# A nanobody against a DUF732 domain-containing protein from Nostocales

The surface covered by this nanobody combined one face of a helix with neighbouring loops and strands, all belonging to a DUF732 domain-containing protein from Nostocales. Every structure and binding effect described here was computed, and each would need confirming by experiment.

Target sequence: MNKKQLWATALTTPIFALSVLASLTQPSTASSLNIACNTNASTPTVIATVTEDRTAKNITILNFLSQYFSPEDAVQNCQKTAKVLQHLYNTNYANYLTNDKLNSQPVVCAVERRGIDCNHDSAQILFTLNPTANSSQALYEMLGSDFKQAQPPDARTVSRIYSEIKPRKSWWFF

Starting nanobody: QVQLVETGGGLVQPGGSLRLSCTASGFDFSFFNMTWYRQAPGKQRELVAVINDDGSITNYTDSVRGRFTISRDNTKNMVYLQMNSLKPEDTAVYYCNVWFSGSWGQGTQVTVSS

The predicted pose of the binder on its target:
Amino acid sequence: MNKKQLWATALTTPIFALSVLASLTQPSTASSLNIACNTNASTPTVIATVTEDRTAKNITILNFLSQYFSPEDAVQNCQKTAKVLQHLYNTNYANYLTNDKLNSQPVVCAVERRGIDCNHDSAQILFTLNPTANSSQALYEMLGSDFKQAQPPDARTVSRIYSEIKPRKSWWFF
Amino acid sequence: QVQLVETGGGLVQPGGSLRLSCTASGFDFSFFNMTWYRQAPGKQRELVAVINDDGSITNYTDSVRGRFTISRDNTKNMVYLQMNSLKPEDTAVYYCNVWFSGSWGQGTQVTVSS
Repeated sequence: MNKKQLWATALTTPIFALSVLASLTQPSTASSLNIACNTNASTPTVIATVTEDRTAKNITILNFLSQYFSPEDAVQNCQKTAKVLQHLYNTNYANYLTNDKLNSQPVVCAVERRGIDCNHDSAQILFTLNPTANSSQALYEMLGSDFKQAQPPDARTVSRIYSEIKPRKSWWFF
Repeated sequence: QVQLVETGGGLVQPGGSLRLSCTASGFDFSFFNMTWYRQAPGKQRELVAVINDDGSITNYTDSVRGRFTISRDNTKNMVYLQMNSLKPEDTAVYYCNVWFSGSWGQGTQVTVSS
């Protein structure tokens, strides 16, 4: 919780000292990460679009499945989650998704490390689920294929799963 | 850049009440959990209360549960802490926060003494 500084802010300071020469060069590989909710398909999905030069790749993070959401709630939660995740990626805080149950409310949240639950002060609740949903099963099913663990969680138990969503090198350099 | 401005602190007698306010800017306030912390002299900053985006989920540290209430107004980008039944041990500087902010506001001093 005492992480008040981002690596990015500390690293930008040295660049000021050399700004004259840097202004004469193009940035290295032009790349960007955009997180948005795609509502064109039947299932609203949170998608990371990685653009490198003229090539784009889409990485599905979450599918807002009709078994867990009304159509309106699926769109609203998808759009909100995309905006939150964009901000967390921009600040290097997009580390893990996990599930929990808070006061009988099943939830999915973003957390900084494994072992932290959604009740923690550094957790960001992304969305709630129907009170009858098994939150670990729901998160597992909603995750894009790149983020699923190999085996589904045991539906017979209260369980917590962690999915690492931190950007990795393969997102940028295929 | 995240900016957080706390107001509403003051001097109050034991058993009294105060309402703290926090104005937040520099991020999409309505999508994020907000927290209140406090720091007494010579002690570490401690969590007081947490509220999710629409206020449907709140949580409190045990020493304030039942006496303090966190709330928010997403149309004004404000988070509040209603503090009732104040005790001398509630004396501290109070801060609001969003977990990725990287910095703290100035805080607002609450002093509970007779």

Residues are numbered sequentially along each chain, without an antibody numbering scheme. The target's helix presented Lys80, Lys83, Val84, His87 and Leu88, with Tyr93 in the loop beyond. Another loop, carrying Asn119, Asp121, Ser122 and Ala123, led into strand residues Gln124, Ile125 and Thr128, near Leu102 and Gln105.

The binder's CDR1 bridged the helix and Gln124, CDR2 lay mostly against the strands, and CDR3 reached toward Tyr93. In each round, swaps were made in the running best, initially the starting nanobody, and the variant was compared with it.

## Round 1: p.Phe27Ser and p.Ile57His

Introduced into the running best, p.Phe27Ser and p.Ile57His produced a large loss in predicted binding. The binder's Phe27, in CDR1, had made no lasting target contact, whereas Ile57, in CDR2, had rested on the target's Leu102, Gln105, Ile125 and Thr128. The variant could not be placed reliably on the target. A polar histidine may have suited that largely hydrophobic patch poorly, or Phe27 may have supported CDR1 from within. Both swaps were dropped.

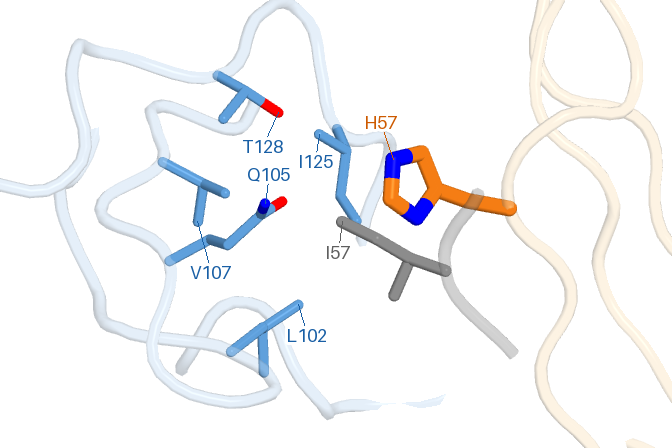
The binder's p.Ile57His swap near the target's Leu102, Gln105, Val107, Ile125 and Thr128, with the old side chain gray, the new one orange and target residues blue. Throughout, dashed lines are the polar contacts of just the one model drawn; some don't hold up in repeat predictions, and the text doesn't count them.

## Round 2: p.Phe31Tyr and p.Trp99Ser

The variant with p.Phe31Tyr and p.Trp99Ser was predicted to bind tighter than the running best. In CDR1, tyrosine kept phenylalanine's contacts with the target's Lys80, Lys83 and Val84, and its backbone hydrogen bond to Gln124. In CDR3, tryptophan had touched the target's Leu88, Tyr93, Ser122 and Gln124, while serine touched only Ser122. Removing bulk may have relieved crowding, but neither swap could be credited alone. Both were carried forward.

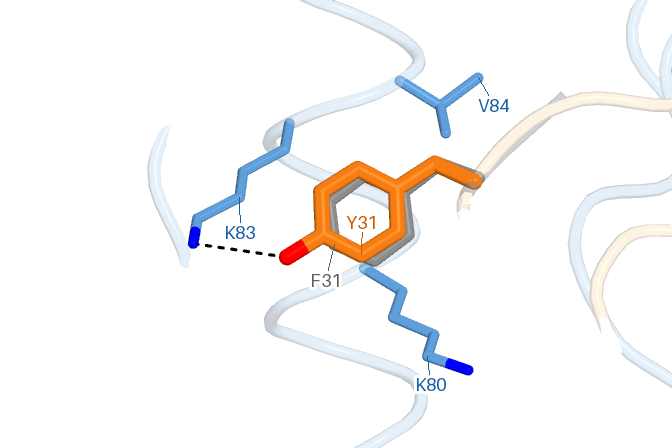
The p.Phe31Tyr swap beside the target's Lys80, Lys83 and Val84.

## Round 3: p.Tyr31Leu

Relative to the running best, p.Tyr31Leu seemed to favor complex formation in the model. Leucine gave up contact with the target's Lys80 but still lay against Lys83 and Val84, with the backbone bond to Gln124 intact. Lysine side chains have hydrocarbon stems, and a compact aliphatic group perhaps fitted against this surface better than a broad ring. Leu31 joined the running best.

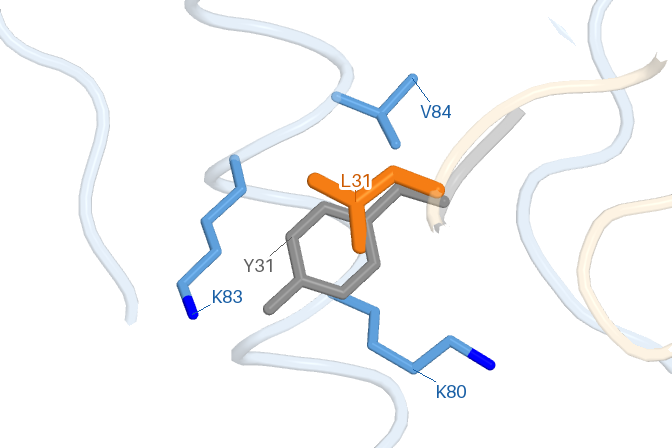
The p.Tyr31Leu swap with the target's Lys80, Lys83 and Val84.

## Round 4: p.Asp53Glu

The p.Asp53Glu mutant looked like a large step backward in predicted binding. Aspartate at this CDR2 position had formed a salt bridge with the target's Lys80, and glutamate formed it too, so the contacts did not explain the loss. The extra methylene may have been hard to accommodate in the loop. Asp53 stayed.

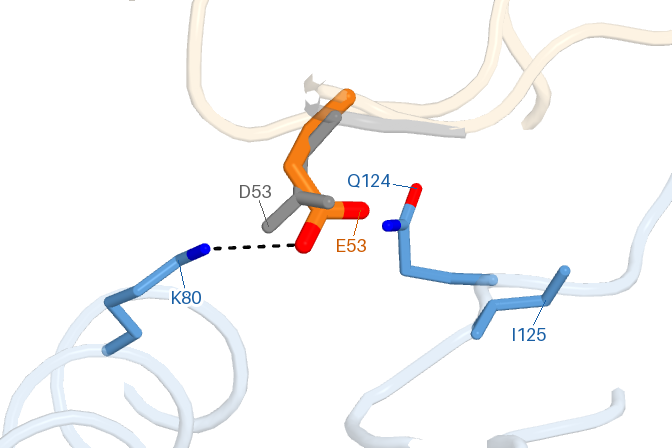
The p.Asp53Glu swap near the target's Lys80, Gln124 and Ile125.

## Round 5: p.Asn33Asp and p.Ser99Gly

Made together, p.Asn33Asp and p.Ser99Gly produced a loss in predicted binding. The binder's Asn33, in CDR1, had hydrogen-bonded to the target's Gln124 and the backbone of Ala123. Aspartate kept the Gln124 bonds but traded Ala123 for packing and a backbone bond at Ile125. Gly99 lost the target's Ser122 and only grazed Asp121, while the binder's Asn52 left Ile125. Losing asparagine's hydrogen-bond donor or loosening CDR3 with glycine could each have been responsible. Neither swap was kept.

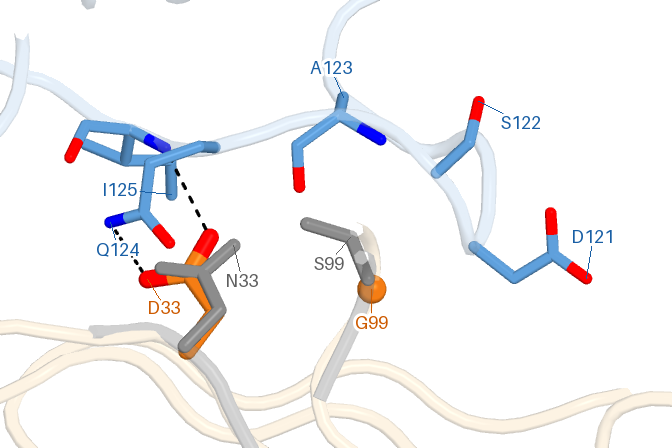
The p.Asn33Asp and p.Ser99Gly swaps along the target's Asp121 to Ile125.

## Round 6: p.Phe32Met

Set against the running best, the p.Phe32Met variant was predicted to bind more weakly. The binder's Phe32, in CDR1, had spanned the target's Val84, His87 and Gln124, linking helix and strand. Methionine retained His87 and Gln124 but missed Val84, and the binder's Asn52 lost contact with Ile125. A flexible chain probably filled this space less well than a flat, rigid ring, and Phe32 remained.

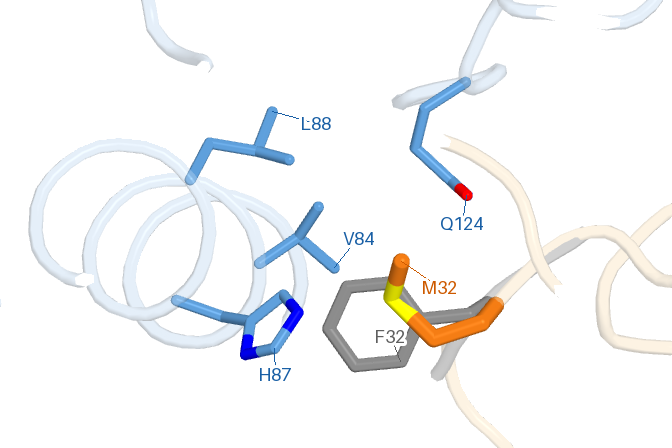
The p.Phe32Met swap among the target's Val84, His87, Leu88 and Gln124.

## Round 7: p.Phe100Asn

In the model, p.Phe100Asn seemed to strongly disfavor complex formation relative to the running best. Phenylalanine at this CDR3 position had leaned on the target's His87 and Tyr93. Asparagine touched Leu88 and Tyr93 and hydrogen-bonded to the backbone of Ser122, but it lost His87, and the binder's Ser99 came away from Ser122. The new bond apparently could not repay the loss of an aromatic face. The swap was discarded.

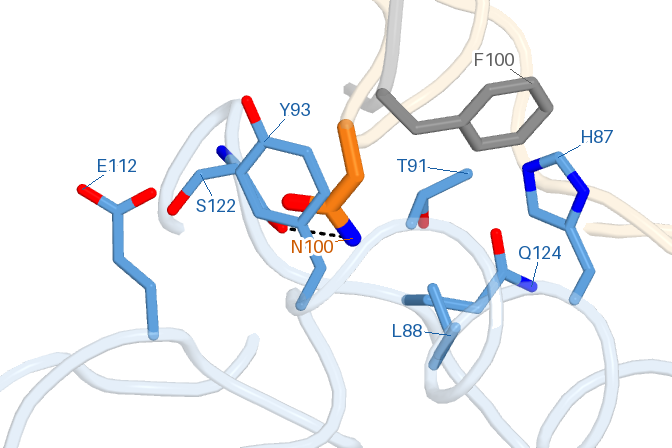
The p.Phe100Asn swap near the target's His87, Leu88, Tyr93 and Ser122.

## Round 8: p.Phe100Ser

The p.Phe100Ser mutant looked like a step backward for computed binding. Serine replaced the ring's packing against the target's His87 and Tyr93 with a hydrogen bond to His87. Elsewhere, the binder's Asn33 lost a hydrogen bond to Gln124, and Asn52 lost Ile125. Again a polar bond seemed a poor substitute for nonpolar surface, although the contacts did not show why serine cost less than asparagine. Phe100 stayed.

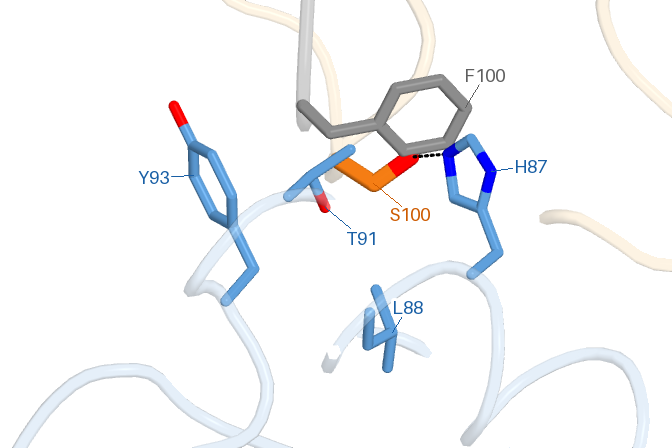
The p.Phe100Ser swap beside the target's His87, Leu88, Thr91 and Tyr93.

## Round 9: p.Phe32Ile

Placed in the running best, p.Phe32Ile produced a large drop in predicted binding. Isoleucine lost the target's Val84 and His87, touching only Gln124. The binder's Leu31 and Asn33 each lost a hydrogen bond to Gln124, though Ser99 gained one. With methionine's result, this suggested that hydrophobicity alone was insufficient: the shorter, beta-branched side chain fell short of the helix and may have displaced its neighbours. It was not kept.

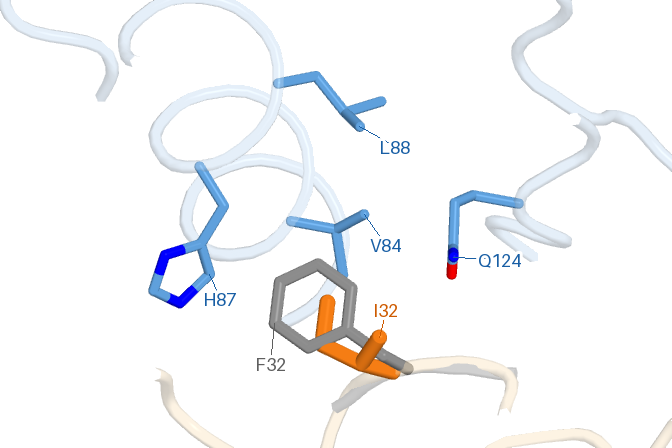
The p.Phe32Ile swap with the target's Val84, His87, Leu88 and Gln124.

## Round 10: p.Ile57Val

Between the p.Ile57Val variant and the running best, the variant was the weaker predicted binder. Isoleucine was by then contacting the target's Leu102, Ile125 and Thr128, and valine exchanged Thr128 for Gln105. The binder's Asn33 and Asn59 gained packing on Ile125 and Asn119, respectively. Even so, being a carbon shorter probably left the strand patch less well filled, and Ile57 was retained.

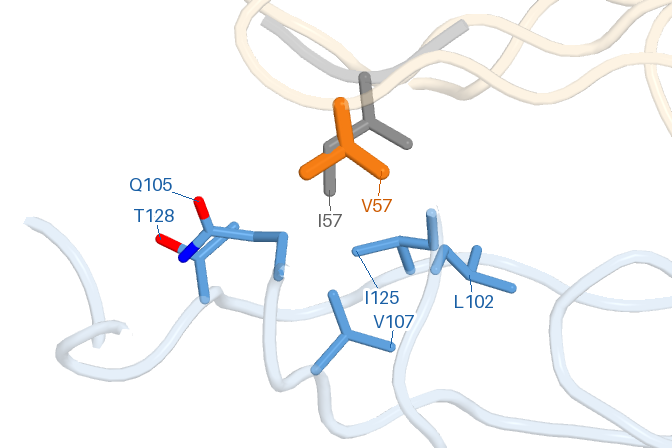
The p.Ile57Val swap over the target's Leu102, Gln105, Val107, Ile125 and Thr128.

## Round 11: p.Leu31Phe

Restoring the starting residue with p.Leu31Phe seemed to disfavor the modelled complex relative to the running best. Phenylalanine kept the target's Lys83 and the backbone bond to Gln124, and reached Lys80 in place of Val84. Leucine had now outperformed both aromatic residues, consistent with a better fit for a compact side chain on this helix. Leu31 stayed.

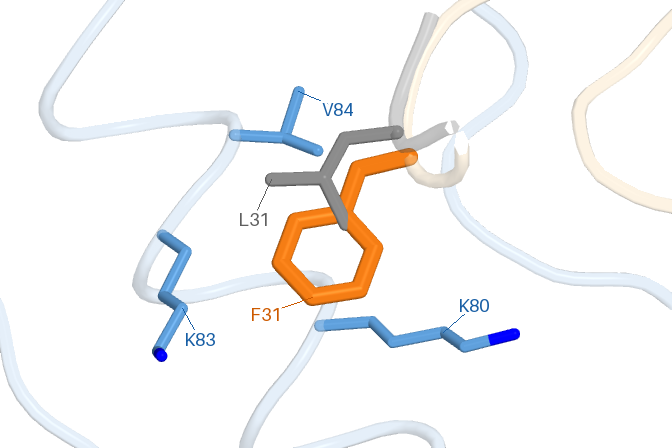
The p.Leu31Phe swap next to the target's Lys80, Lys83 and Val84.

## Round 12: p.Asp53Ala

In the predictions, the p.Asp53Ala mutant looked like a wash. The salt bridge to the target's Lys80 disappeared and alanine made no persistent contact, while the binder's Ser99 picked up packing on Tyr93. The bridge apparently contributed little, as often happens when water competes for both charges. Given glutamate's result, length may have mattered more than charge here. The running best kept Asp53.

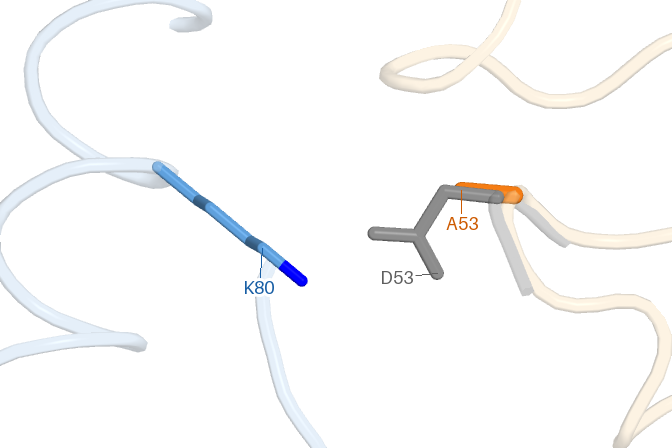
The p.Asp53Ala swap opposite the target's Lys80.

## Round 13: p.Asn33Ala

Introduced into the running best, p.Asn33Ala caused a large loss in predicted binding. Alanine kept the backbone bond to the target's Gln124 but lost asparagine's side-chain interactions with Gln124 and the Ala123 backbone. The binder's Leu31 also lost its bond to Gln124, and Ile57 left Ile125.

New contacts from the binder's Tyr37, Ser99 and Phe100, to Asp121, Gln124 and Leu88 respectively, did not compensate. The amide, able to both donate and accept hydrogen bonds, probably held the centre of the interface in register. Asn33 remained.

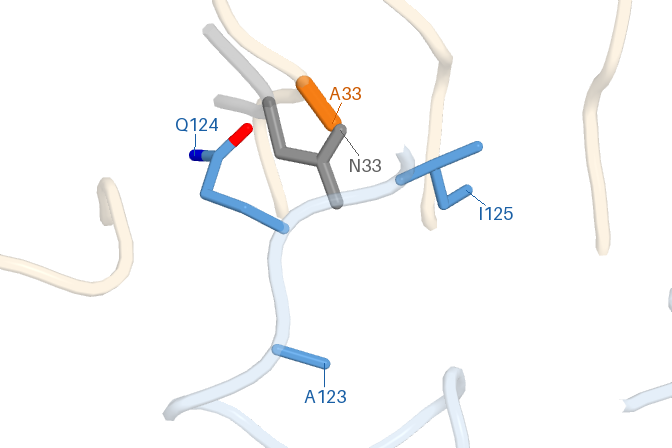
The p.Asn33Ala swap beside the target's Ala123, Gln124 and Ile125.

## Round 14: p.Phe100Trp

Compared with the running best, the p.Phe100Trp variant was predicted to bind tighter. Tryptophan preserved phenylalanine's contacts with the target's His87 and Tyr93 and added Leu88. Next door, the binder's Ser99 gained packing and a hydrogen bond with Tyr93. The larger ring system likely covered this patch more fully, which fitted the losses seen with small polar residues. Trp100 was carried forward.

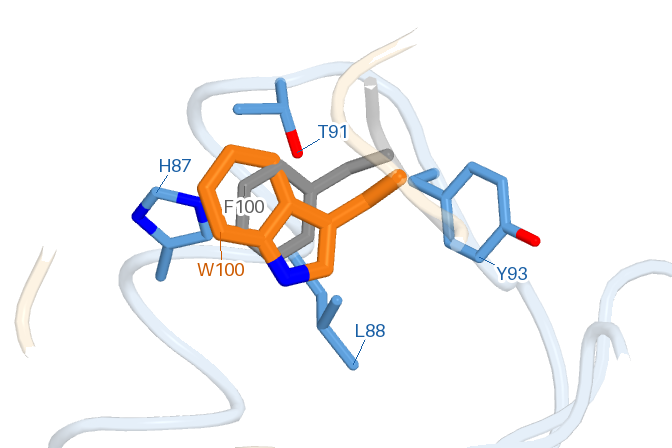
The p.Phe100Trp swap against the target's His87, Leu88, Thr91 and Tyr93.

## Round 15: p.Asn52Arg

Relative to the running best, p.Asn52Arg seemed to strongly disfavor complex formation in the model. Like asparagine, arginine at this CDR2 position touched the target's Ile125, but it also brought a positive charge close to Lys80. The binder's Phe32 lost contact with Gln124 as well. Charge repulsion and added bulk were both plausible causes, and Asn52 stayed.

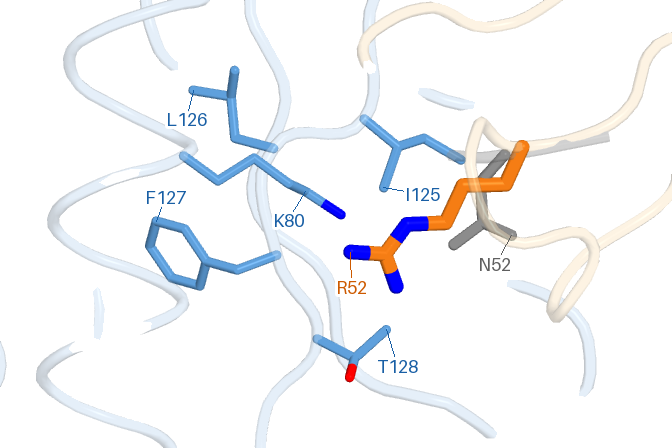
The p.Asn52Arg swap near the target's Lys80 and Ile125 to Thr128.

## Round 16: p.Asp53Glu and p.Ile57Pro

The mutant combining p.Asp53Glu and p.Ile57Pro looked like a major step backward in predicted binding. The binder's Asp53 had paired with the target's Lys80, and Ile57 had covered Leu102, Ile125 and Thr128, but the variant yielded no dependable bound structure. Proline may have distorted the CDR2 backbone, although glutamate alone had already been very costly, so proline's share was unknown. Both swaps were dropped.

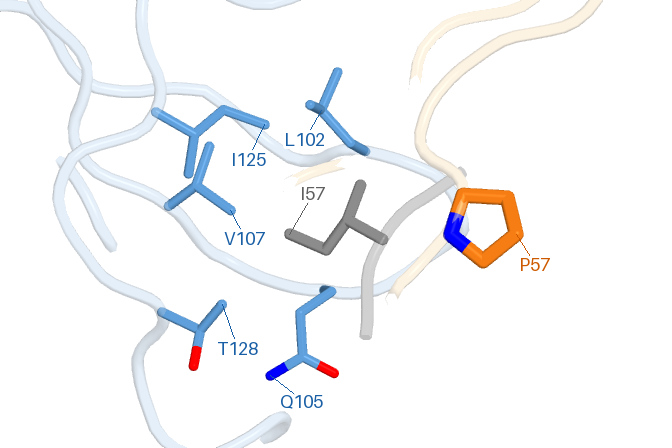
The p.Ile57Pro swap, with the variant laid onto the earlier design's pose, near the target's Leu102, Gln105, Val107, Ile125 and Thr128.

## Round 17: p.Leu31Gly

Introduced into the running best, p.Leu31Gly produced a loss in predicted binding. In the design carrying Trp100, leucine had lain against the target's Lys80 and Lys83. Glycine kept only the backbone bond to Gln124. The position therefore seemed to need some nonpolar bulk against the helix, and glycine may also have loosened CDR1. Leu31 was retained.

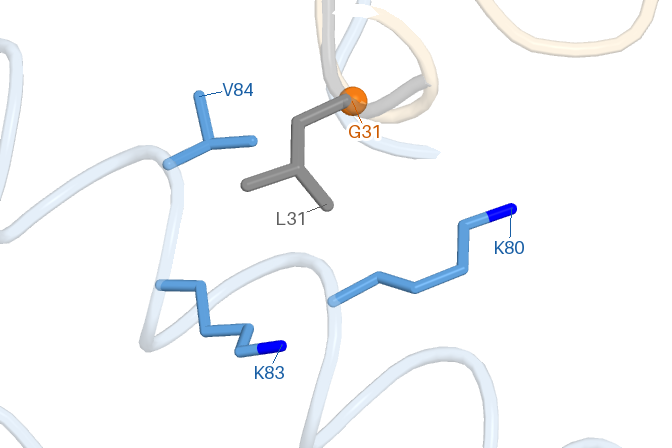
The p.Leu31Gly swap beside the target's Lys80, Lys83 and Val84.

## The resulting design

The best design overall came from round 14 and differed from the start by p.Phe31Leu, p.Trp99Ser and p.Phe100Trp. It was predicted to bind far better than the starting nanobody, with a confidently modelled interface.

Final nanobody: QVQLVETGGGLVQPGGSLRLSCTASGFDFSLFNMTWYRQAPGKQRELVAVINDDGSITNYTDSVRGRFTISRDNTKNMVYLQMNSLKPEDTAVYYCNVSWSGSWGQGTQVTVSS

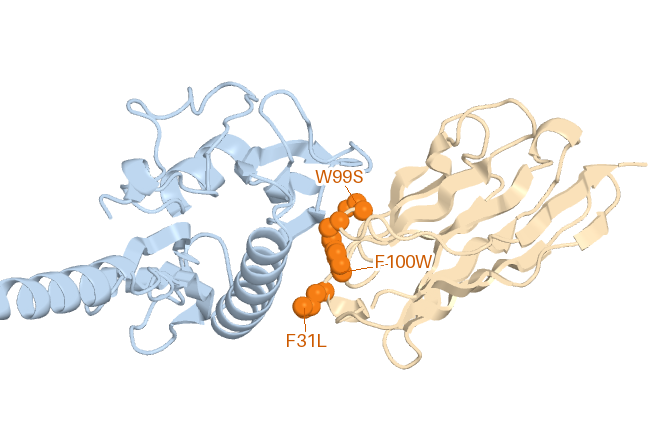
The whole final complex, with the target pale blue, the binder pale orange and side chains that differ from the start as orange spheres.

## What this target wants from a binder

The predictions favored an interface built around the binder's Asn33, whose amide bonded to the target's Ala123 and Gln124, supported by well-fitted nonpolar side chains. They favored leucine at binder position 31 against the helix lysines, phenylalanine at 32 across Val84, His87 and Gln124, isoleucine at 57 on Leu102, Ile125 and Thr128, and tryptophan at 100 over His87, Leu88 and Tyr93.

Serine at 99 was compatible with that arrangement, though never tested alone, and position 53 accepted aspartate or alanine. The binder's Tyr37 and Leu47 met the target's Asp121, and Thr58 and Asn59 bonded to Asn103 and Asn119, but these positions were never varied.

The predictions argued against aromatics or glycine at 31, methionine or isoleucine at 32, alanine at 33, arginine at 52 near the target's Lys80, glutamate at 53, valine at 57 and small polar residues at 100. On this surface, they favored side-chain fit over new hydrogen bonds gained at the expense of packing.